Student: What is the target, and where does the binder sit on it?

Tutor: It is a DUF3717 domain-containing protein from Burkholderia, possibly just one domain of it. The site is mostly helical, mixing nonpolar and charged side chains.

Student: Here is the target sequence: MEASVVSIEQVEAAINAWRARRPSTDGDAKLCREARLLAEPYAWMIMNRQAQIALAALTDEQRTALDGRSV

The starting binder is this nanobody: EVQLVESGGGLVQPGGSLRLSCAASGVTDELRAFGWFRQAPGKGREFVATHLDSETSDRTNYADSVKGRFTISRDNAGNSVYLQMNSLRAEDTAVYYCLFVGPASSPDEILEFYWGQGTQVTVSS

This is the structural model for those sequences.
């Protein structure tokens, strides 16, 4: 089955996976590029109280990052 | 550090207009998620308008109660956010807060939420 939406929990989990995989090396809390790309839909969903977002609303890079693949 | 200052509130008659401004400092270009929220006496803070503007996205959302009357916008050259409020009604009376959402400065958080001090809007005859 093909998922047409992703939950805010899936987006958060993907962000946290990238944070663990590529932690900041300069002692600050800066997000790597993949996590920053996902932070956009994450912020949107929080501000608008949306539990889901359509995969079509994500860019190709955001979908790549969501899948755990480097961009 | 990000700092937000709202202005433009005041007393206006029903049917009137106001334009709120939010001047932001310390904002980075990496994530431009902002919005307007309001809090009426005795109520919780409620969503009014949100805007996400990035290299990859340009999205706006409005509360149903303000659609067609309020417009969120921003200064393309600066870090100011605006709310144009037309056809004001008594139920729009509230303290209006701007919100900016950016990357967290703590390893325990993903996002950081920055709120302004608020500006009072009173709609009364």
């Amino acid at each position: 089955m093909e998922a047409s939406v992703v939950s805010i929990e899936q987006v958060e989990a993907a962000i946290n996976a990238w944070r663990a995989r590529r932690p900041s090396t300069d002692g600050d809390a800066k997000l790597c590029r993949e996590a920053r790309l996902l932070a956009e839909p994450y912020a949107w969903m929080i501000m608008n109280r949306q539990a889901q977002i359509a995969l079509a609303a994500l860019t190709d890079e955001q979908r790549t990052a969501l899948d755990g693949r480097s961009v | 550090e990000v700092q937000l200052v709202e202005s433009g509130g005041g007393l206006v008659q029903p049917g009137g207009s106001l334009r709120l401004s939010c001047a932001a400092s310390g904002v980075t270009d990496e994530l431009r998620a902002f919005g307007w929220f309001r809090q009426a006496p005795g109520k919780g803070r409620e969503f009014v308008a949100t805007h996400l503007d990035s290299e990859t996205s340009d999205r706006t959302n409005y509360a149903d109660s303000v659609k067609g009357r309020f417009t969120i916008s921003r200064d393309n050259a600066g870090n100011s956010v605006y709310l144009q409020m037309n056809s004001l009604r008594a139920e729009d009376t509230a303290v209006y807060y701007c919100l900016f959402v950016g990357p967290a400065s703590s390893p325990d958080e993903i996002l950081e939420f920055y709120w302004g001090q608020g500006t009072q809007v009173t709609v009364s005859s």

How do they meet?

Tutor: Numbering runs sequentially along each chain, without an antibody scheme. The binder's CDR1 and CDR2 lie against the target's E40, W44 and M47, while CDR3 reaches I15, R19 and Y42. All structures here are computed, as is every verdict on whether a mutation helps or hurts binding. Each candidate is compared with the template, the best design so far.

Student: What does L31F/R32K/E109G do?

Tutor: The predicted effect is positive, and this becomes the template. In CDR1, L31 touched the target's E40; the larger F31 also covers A39 and A43, whose small side chains plausibly leave room for a ring. Position 32 makes no steady contact either way, and G109 gives up a backbone hydrogen bond to the target's R19. F31 is the likeliest contributor, though it isn't isolated.

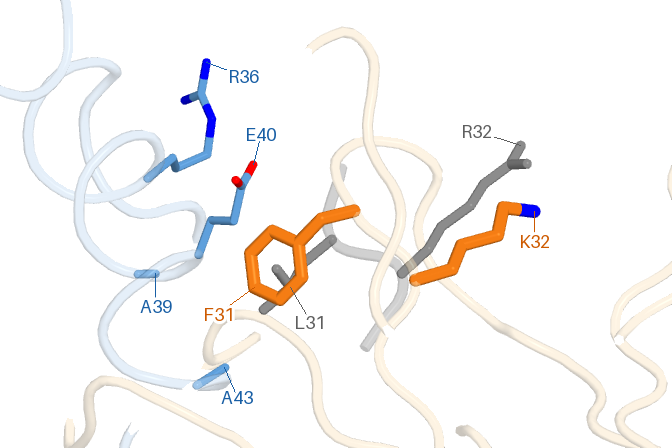
L31F/R32K beside target R36, A39, E40 and A43, with old side chains gray, new ones orange and target residues blue. Throughout, dashed lines are the polar contacts of just the one model drawn; the discussion ignores those that don't recur across predictions.

Student: And L99I/I110V/L111F, in CDR3?

Tutor: Strongly negative, by prediction. L99 rested on the target's M47, I110 on I15, R19 and Y42, and L111 on Y42 and A43. The candidate has no reliable placement, so its contacts are unknown. All three stay hydrophobic, which suggests that shape matters too.

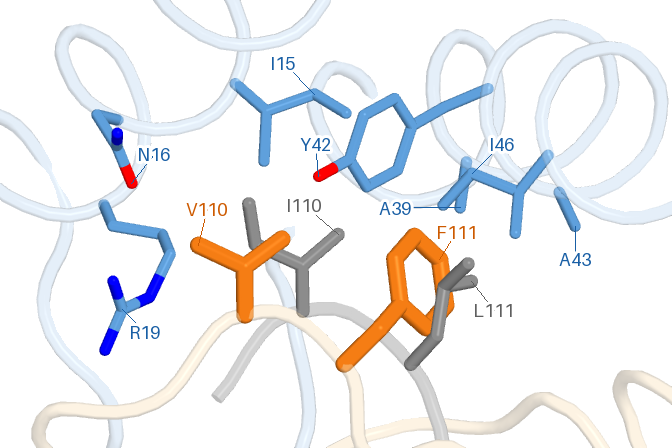
I110V/L111F near target I15, R19, Y42 and A43.

Student: What about L52F/R59Y/G109W?

Tutor: It has a large negative predicted effect. In CDR2, L52 lay against the target's E40 and W44, and R59 against W44, with a hydrogen bond to the target's A57 backbone. G109 only grazed the target. The new rings may crowd the interface, but the binding geometry is too uncertain to tell.

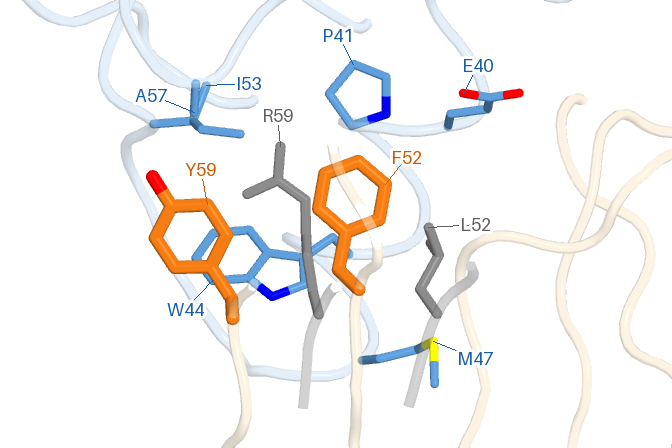
L52F/R59Y near target E40, W44 and A57.

Student: How does F31G/L52F/V101I fare?

Tutor: The predicted effect is heavily negative, with no dependable docking. Glycine removes the ring covering the target's A39, E40 and A43, while the other mutations enlarge side chains beside W44 and M47. A gap, crowding or both could be responsible.

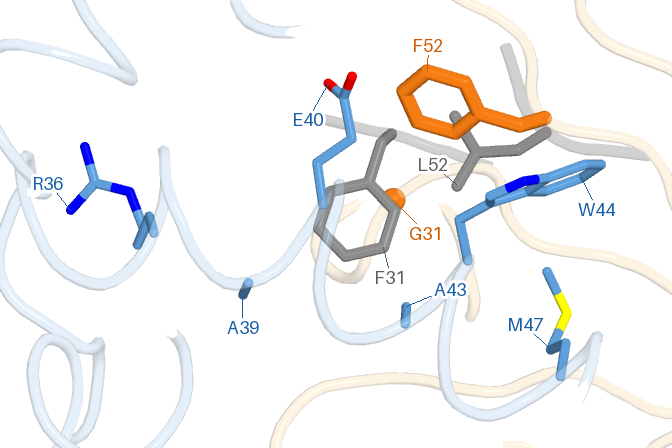
F31G/L52F laid onto the template's pose, near target A39, E40, A43 and W44.

Student: And T56S/R59G/I110T?

Tutor: The prediction is sharply negative, and the binder's position is unresolved. T56 touched the target's T59, R59 leaned on W44, and I110 met I15, R19 and Y42. Each replacement is smaller, so lost packing is a reasonable guess.

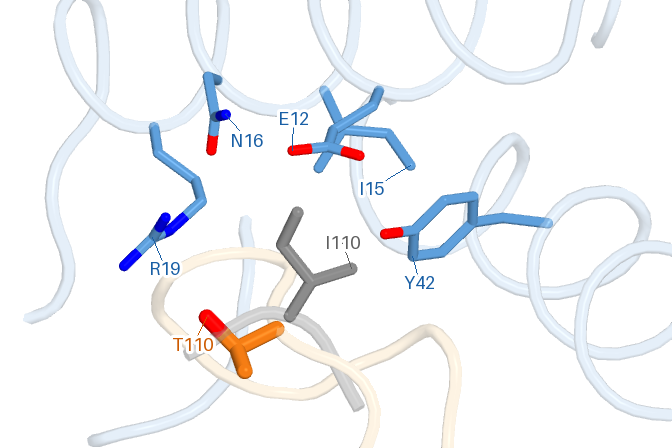
I110T laid onto the template's pose, near target I15, R19 and Y42.

Student: What does I110E do alone?

Tutor: Its predicted effect is strongly negative, leaving no trustworthy pose. The target's R19 might seem to invite an acid, but I110 also lies against I15 and Y42. Burying a charge there would cost it its surrounding water, so this spot probably needs a hydrophobic side chain.

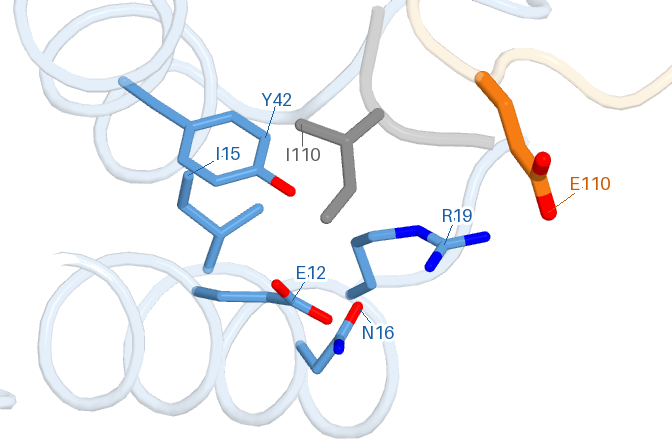
I110E laid onto the template's pose, near target E12, I15, R19 and Y42.

Student: What about S106D, also in CDR3?

Tutor: The predicted effect is negative. S106 brushed the target's A29, and D106 finds no steady partner. Elsewhere, the binder's E30 loses its salt bridge to the target's R36. That may matter, though the contacts don't show why it happens.

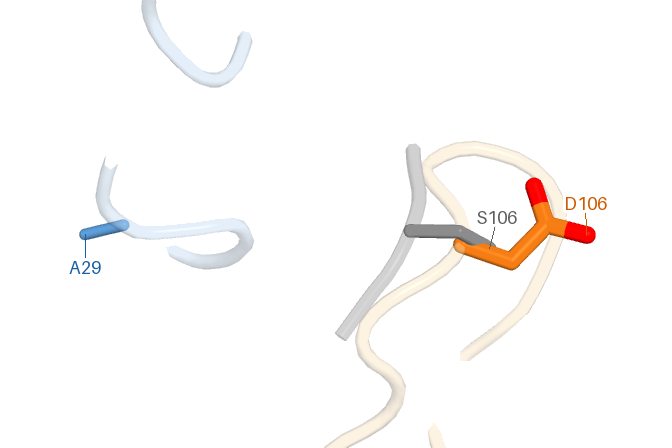
S106D beside target A29.

Student: And S57V, in CDR2?

Tutor: It is predicted to be about neutral, so the template stays. Serine hydrogen-bonded to the target's E40; valine has no hydroxyl and only skims it. That bond seems dispensable, perhaps because the binder's S54 also bonds to E40.

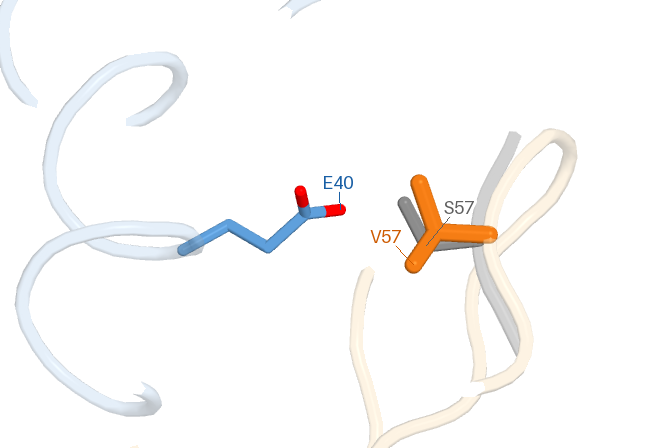
S57V beside target E40.

Student: What happens with S54L/S57E/L111H?

Tutor: A large negative effect is predicted, without a credible pose. Both serines that bonded to the target's E40 are gone, and one becomes an acid that could repel it. Histidine also brings polarity where L111 met Y42 and A43. Any of these could contribute.

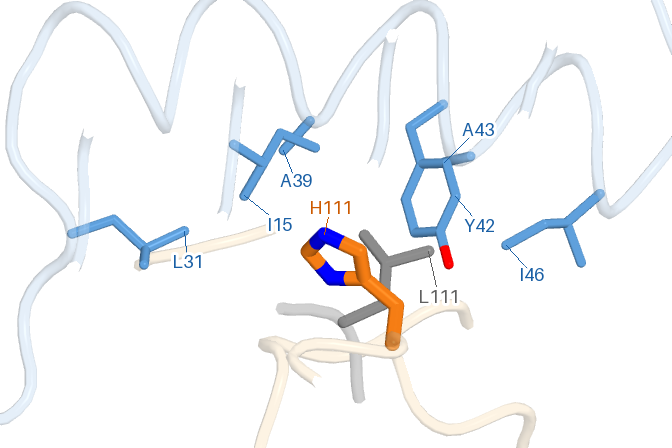
L111H near target A39, Y42, A43 and I46.

Student: What about A33L, in CDR1?

Tutor: The predicted effect is positive, making this the template. Alanine reached only the target's M47, whereas leucine spans A43, W44 and M47, probably filling spare hydrophobic space. The binder's framework residues F37 and F47 also come against M47. The gain comes even though V101 leaves M47, and T50 and R59 lose hydrogen bonds to the target's N48 and A57.

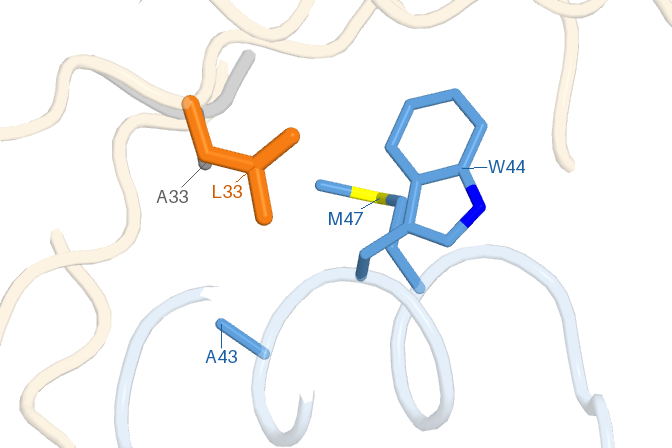
A33L beside target A43, W44 and M47.

Student: What does S57V do on this template?

Tutor: Again the predicted effect is essentially neutral, and it isn't kept. The hydrogen bond to the target's E40 dwindles to a light touch, while the binder's V101 replaces F47 against the target's M47.

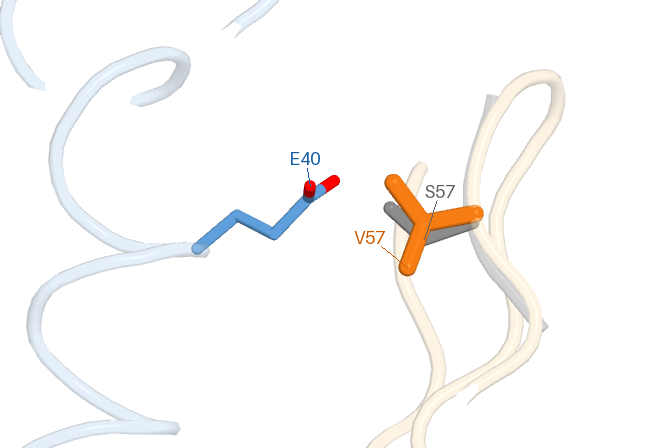
S57V next to target E40.

Student: And F31G/L33V/D108S?

Tutor: That gives a negative predicted effect. G31 has no lasting contact, and V33 keeps the target's A43 but falls short of W44 and M47. Position 108 remains marginal to R19. The binder shifts, and S54 and S57 lose their bonds to E40. Shrinking CDR1's side chains plausibly loosens the fit.

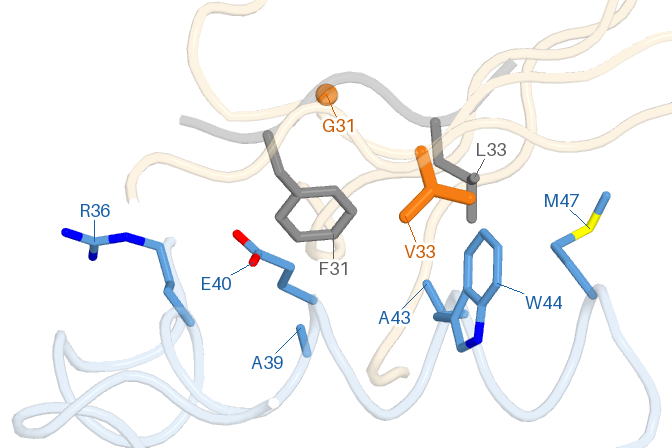
F31G/L33V near target A39, E40, A43, W44 and M47.

Student: How about E30D/F31G/G109S?

Tutor: The predicted effect is strongly negative. D30 keeps the salt bridge to the target's R36, and S109 hardly meets R19. G31 gives up A39, E40 and A43, and S54's bond to E40 goes too. Gains elsewhere, including P103 against the target's R36, don't compensate. I suspect the missing ring most.

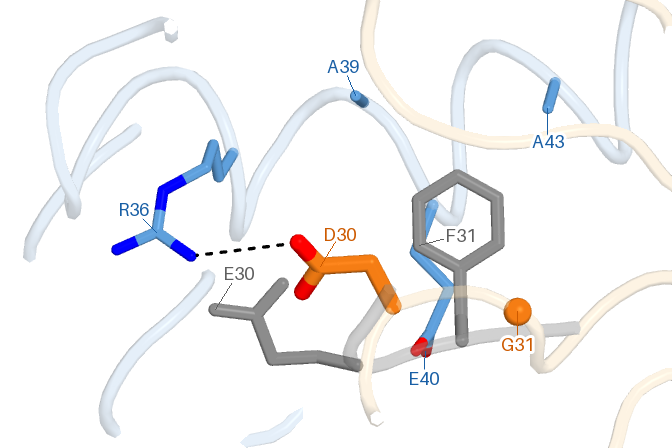
E30D/F31G near target R36, A39, E40 and A43.

Student: And F31G/L33V/G109R?

Tutor: Here the prediction is very negative. Position 31 loses its contacts, V33 retains only the target's A43, and R109 merely brushes the target's R19 and L31. Arginine near R19 might add repulsion, but the contacts don't establish why this drop is steeper than with D108S.

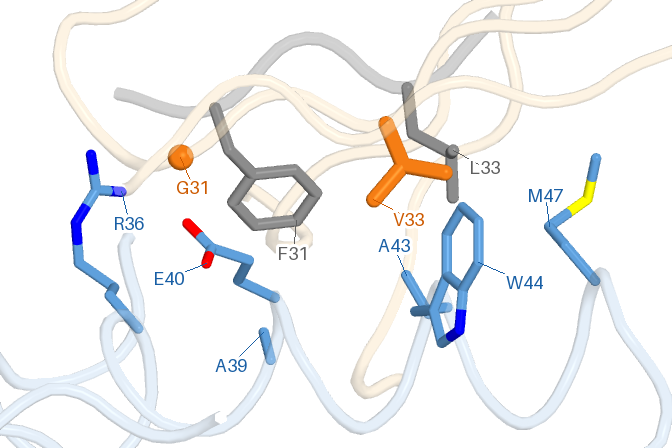
F31G/L33V beside target A39, E40, A43, W44 and M47.

Student: What does L111W do?

Tutor: This mutation alone has a large negative predicted effect, and the binder can't be placed with confidence. Leucine fitted against the target's Y42 and A43, where tryptophan is probably too bulky. The candidates with phenylalanine or histidine here agree, although they carried other mutations.

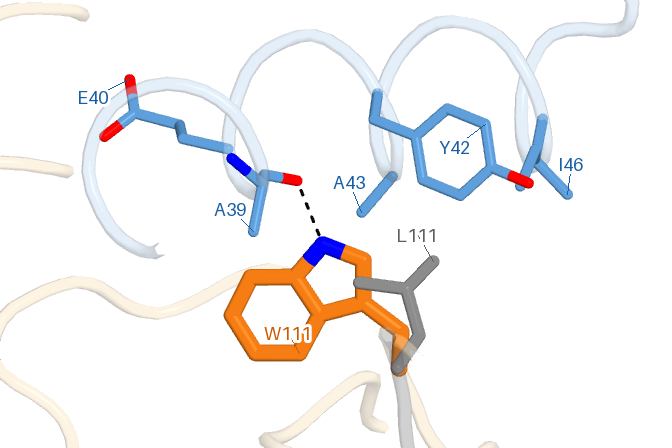
L111W near target A39, Y42, A43 and I46.

Student: What about T50I/S54H/S57N, in CDR2?

Tutor: Its predicted effect is severely negative. T50 touched the target's W44 and M47, while I50 keeps only M47. Neither H54 nor N57 preserves the hydrogen bond to E40. The binder moves, and F31 comes away from A39, E40 and A43, so the larger side chains may be disturbing CDR1's fit as well.

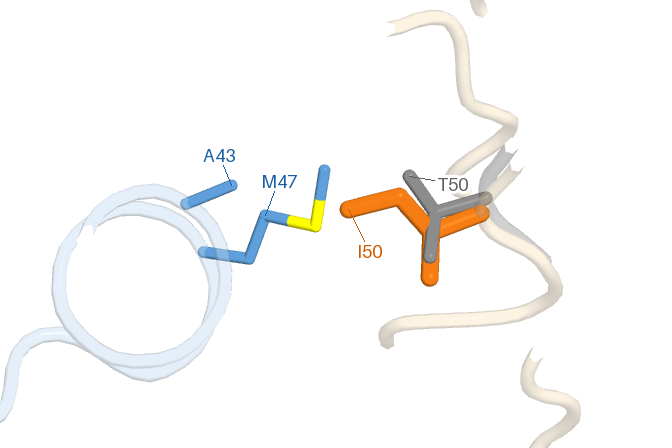
T50I near target A43 and M47, with the old binder laid onto the new pose.

Student: And E30D/E112D/F113Y?

Tutor: A positive effect is predicted, so this becomes the template. The shorter D30 keeps the salt bridge to the target's R36 but loses E30's packing there. In CDR3, position 112 has no steady partner before or after, and Y113 grazes the target's I46 as F113 did. These contacts don't explain the gain.

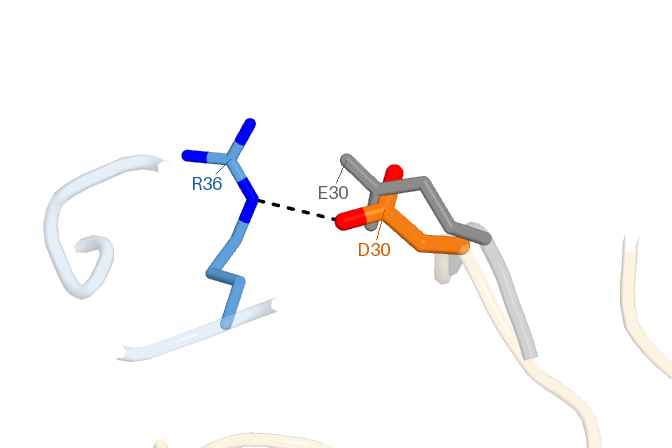
E30D beside target R36.

Student: How does F31G/S57T/G109R do?

Tutor: The predicted effect is negative. G31 loses the target's A39, E40 and A43, T57 drops the bond to E40, and R109 stays peripheral. The binder's P103 picks up R36 and A39, and P107 picks up A29, which may partly offset the missing ring.

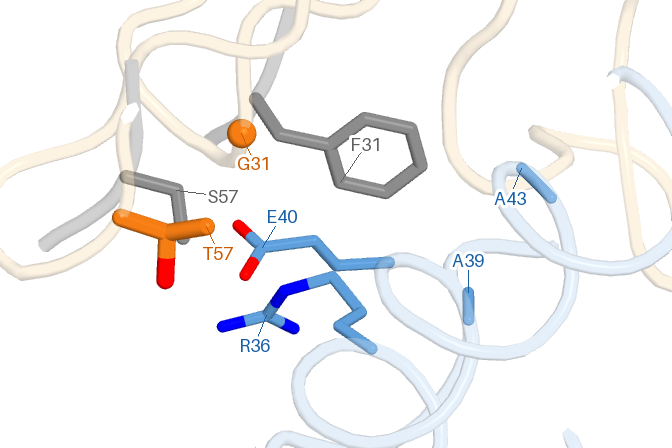
F31G/S57T near target R36, A39, E40 and A43.

Student: Which design is best overall?

Tutor: The template carrying E30D/L31F/R32K/A33L/E109G/E112D/F113Y. Its predicted effect relative to the start is strongly positive, and its interface is modelled with confidence.

Its sequence is: EVQLVESGGGLVQPGGSLRLSCAASGVTDDFKLFGWFRQAPGKGREFVATHLDSETSDRTNYADSVKGRFTISRDNAGNSVYLQMNSLRAEDTAVYYCLFVGPASSPDGILDYYWGQGTQVTVSS

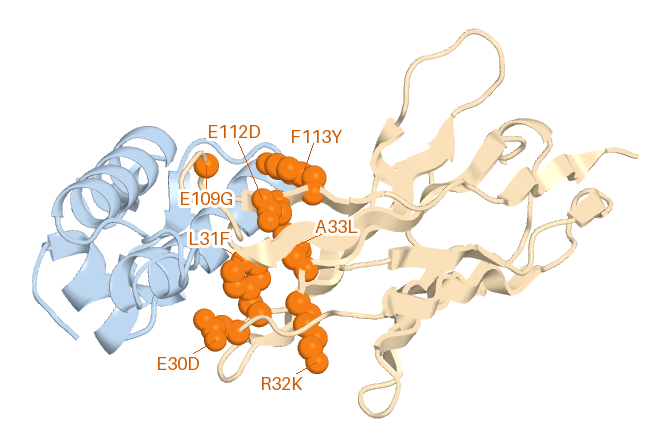
The whole final complex, with the target pale blue, the binder pale orange and side chains that differ from the start as orange spheres.

Student: So what does this target want from a binder?

Tutor: The predictions favor well-fitted hydrophobic side chains along the target's helix from A39 to M47. On the binder, that means a ring at 31 over A39, E40 and A43, and leucine at 33 against A43, W44 and M47, supported by F37, F47, T50, L52, R59 and L99. In CDR3, they favor isoleucine at 110 against the target's I15, R19 and Y42, and leucine at 111 against Y42 and A43.

Around that core, the best design has an acid at 30 for the target's R36, small hydroxyl side chains at 54 and 57 for E40, N61 bonding to N48, and P107's backbone bonding to R19. The bond from 57 appears optional.

The predictions argue against glutamate at 110, tryptophan at 111 and aspartate at 106, each tested alone. Glycine at 31, valine at 33 and bulkier CDR2 residues at 50, 52 or 54 also look unfavorable, though they appear only alongside other mutations.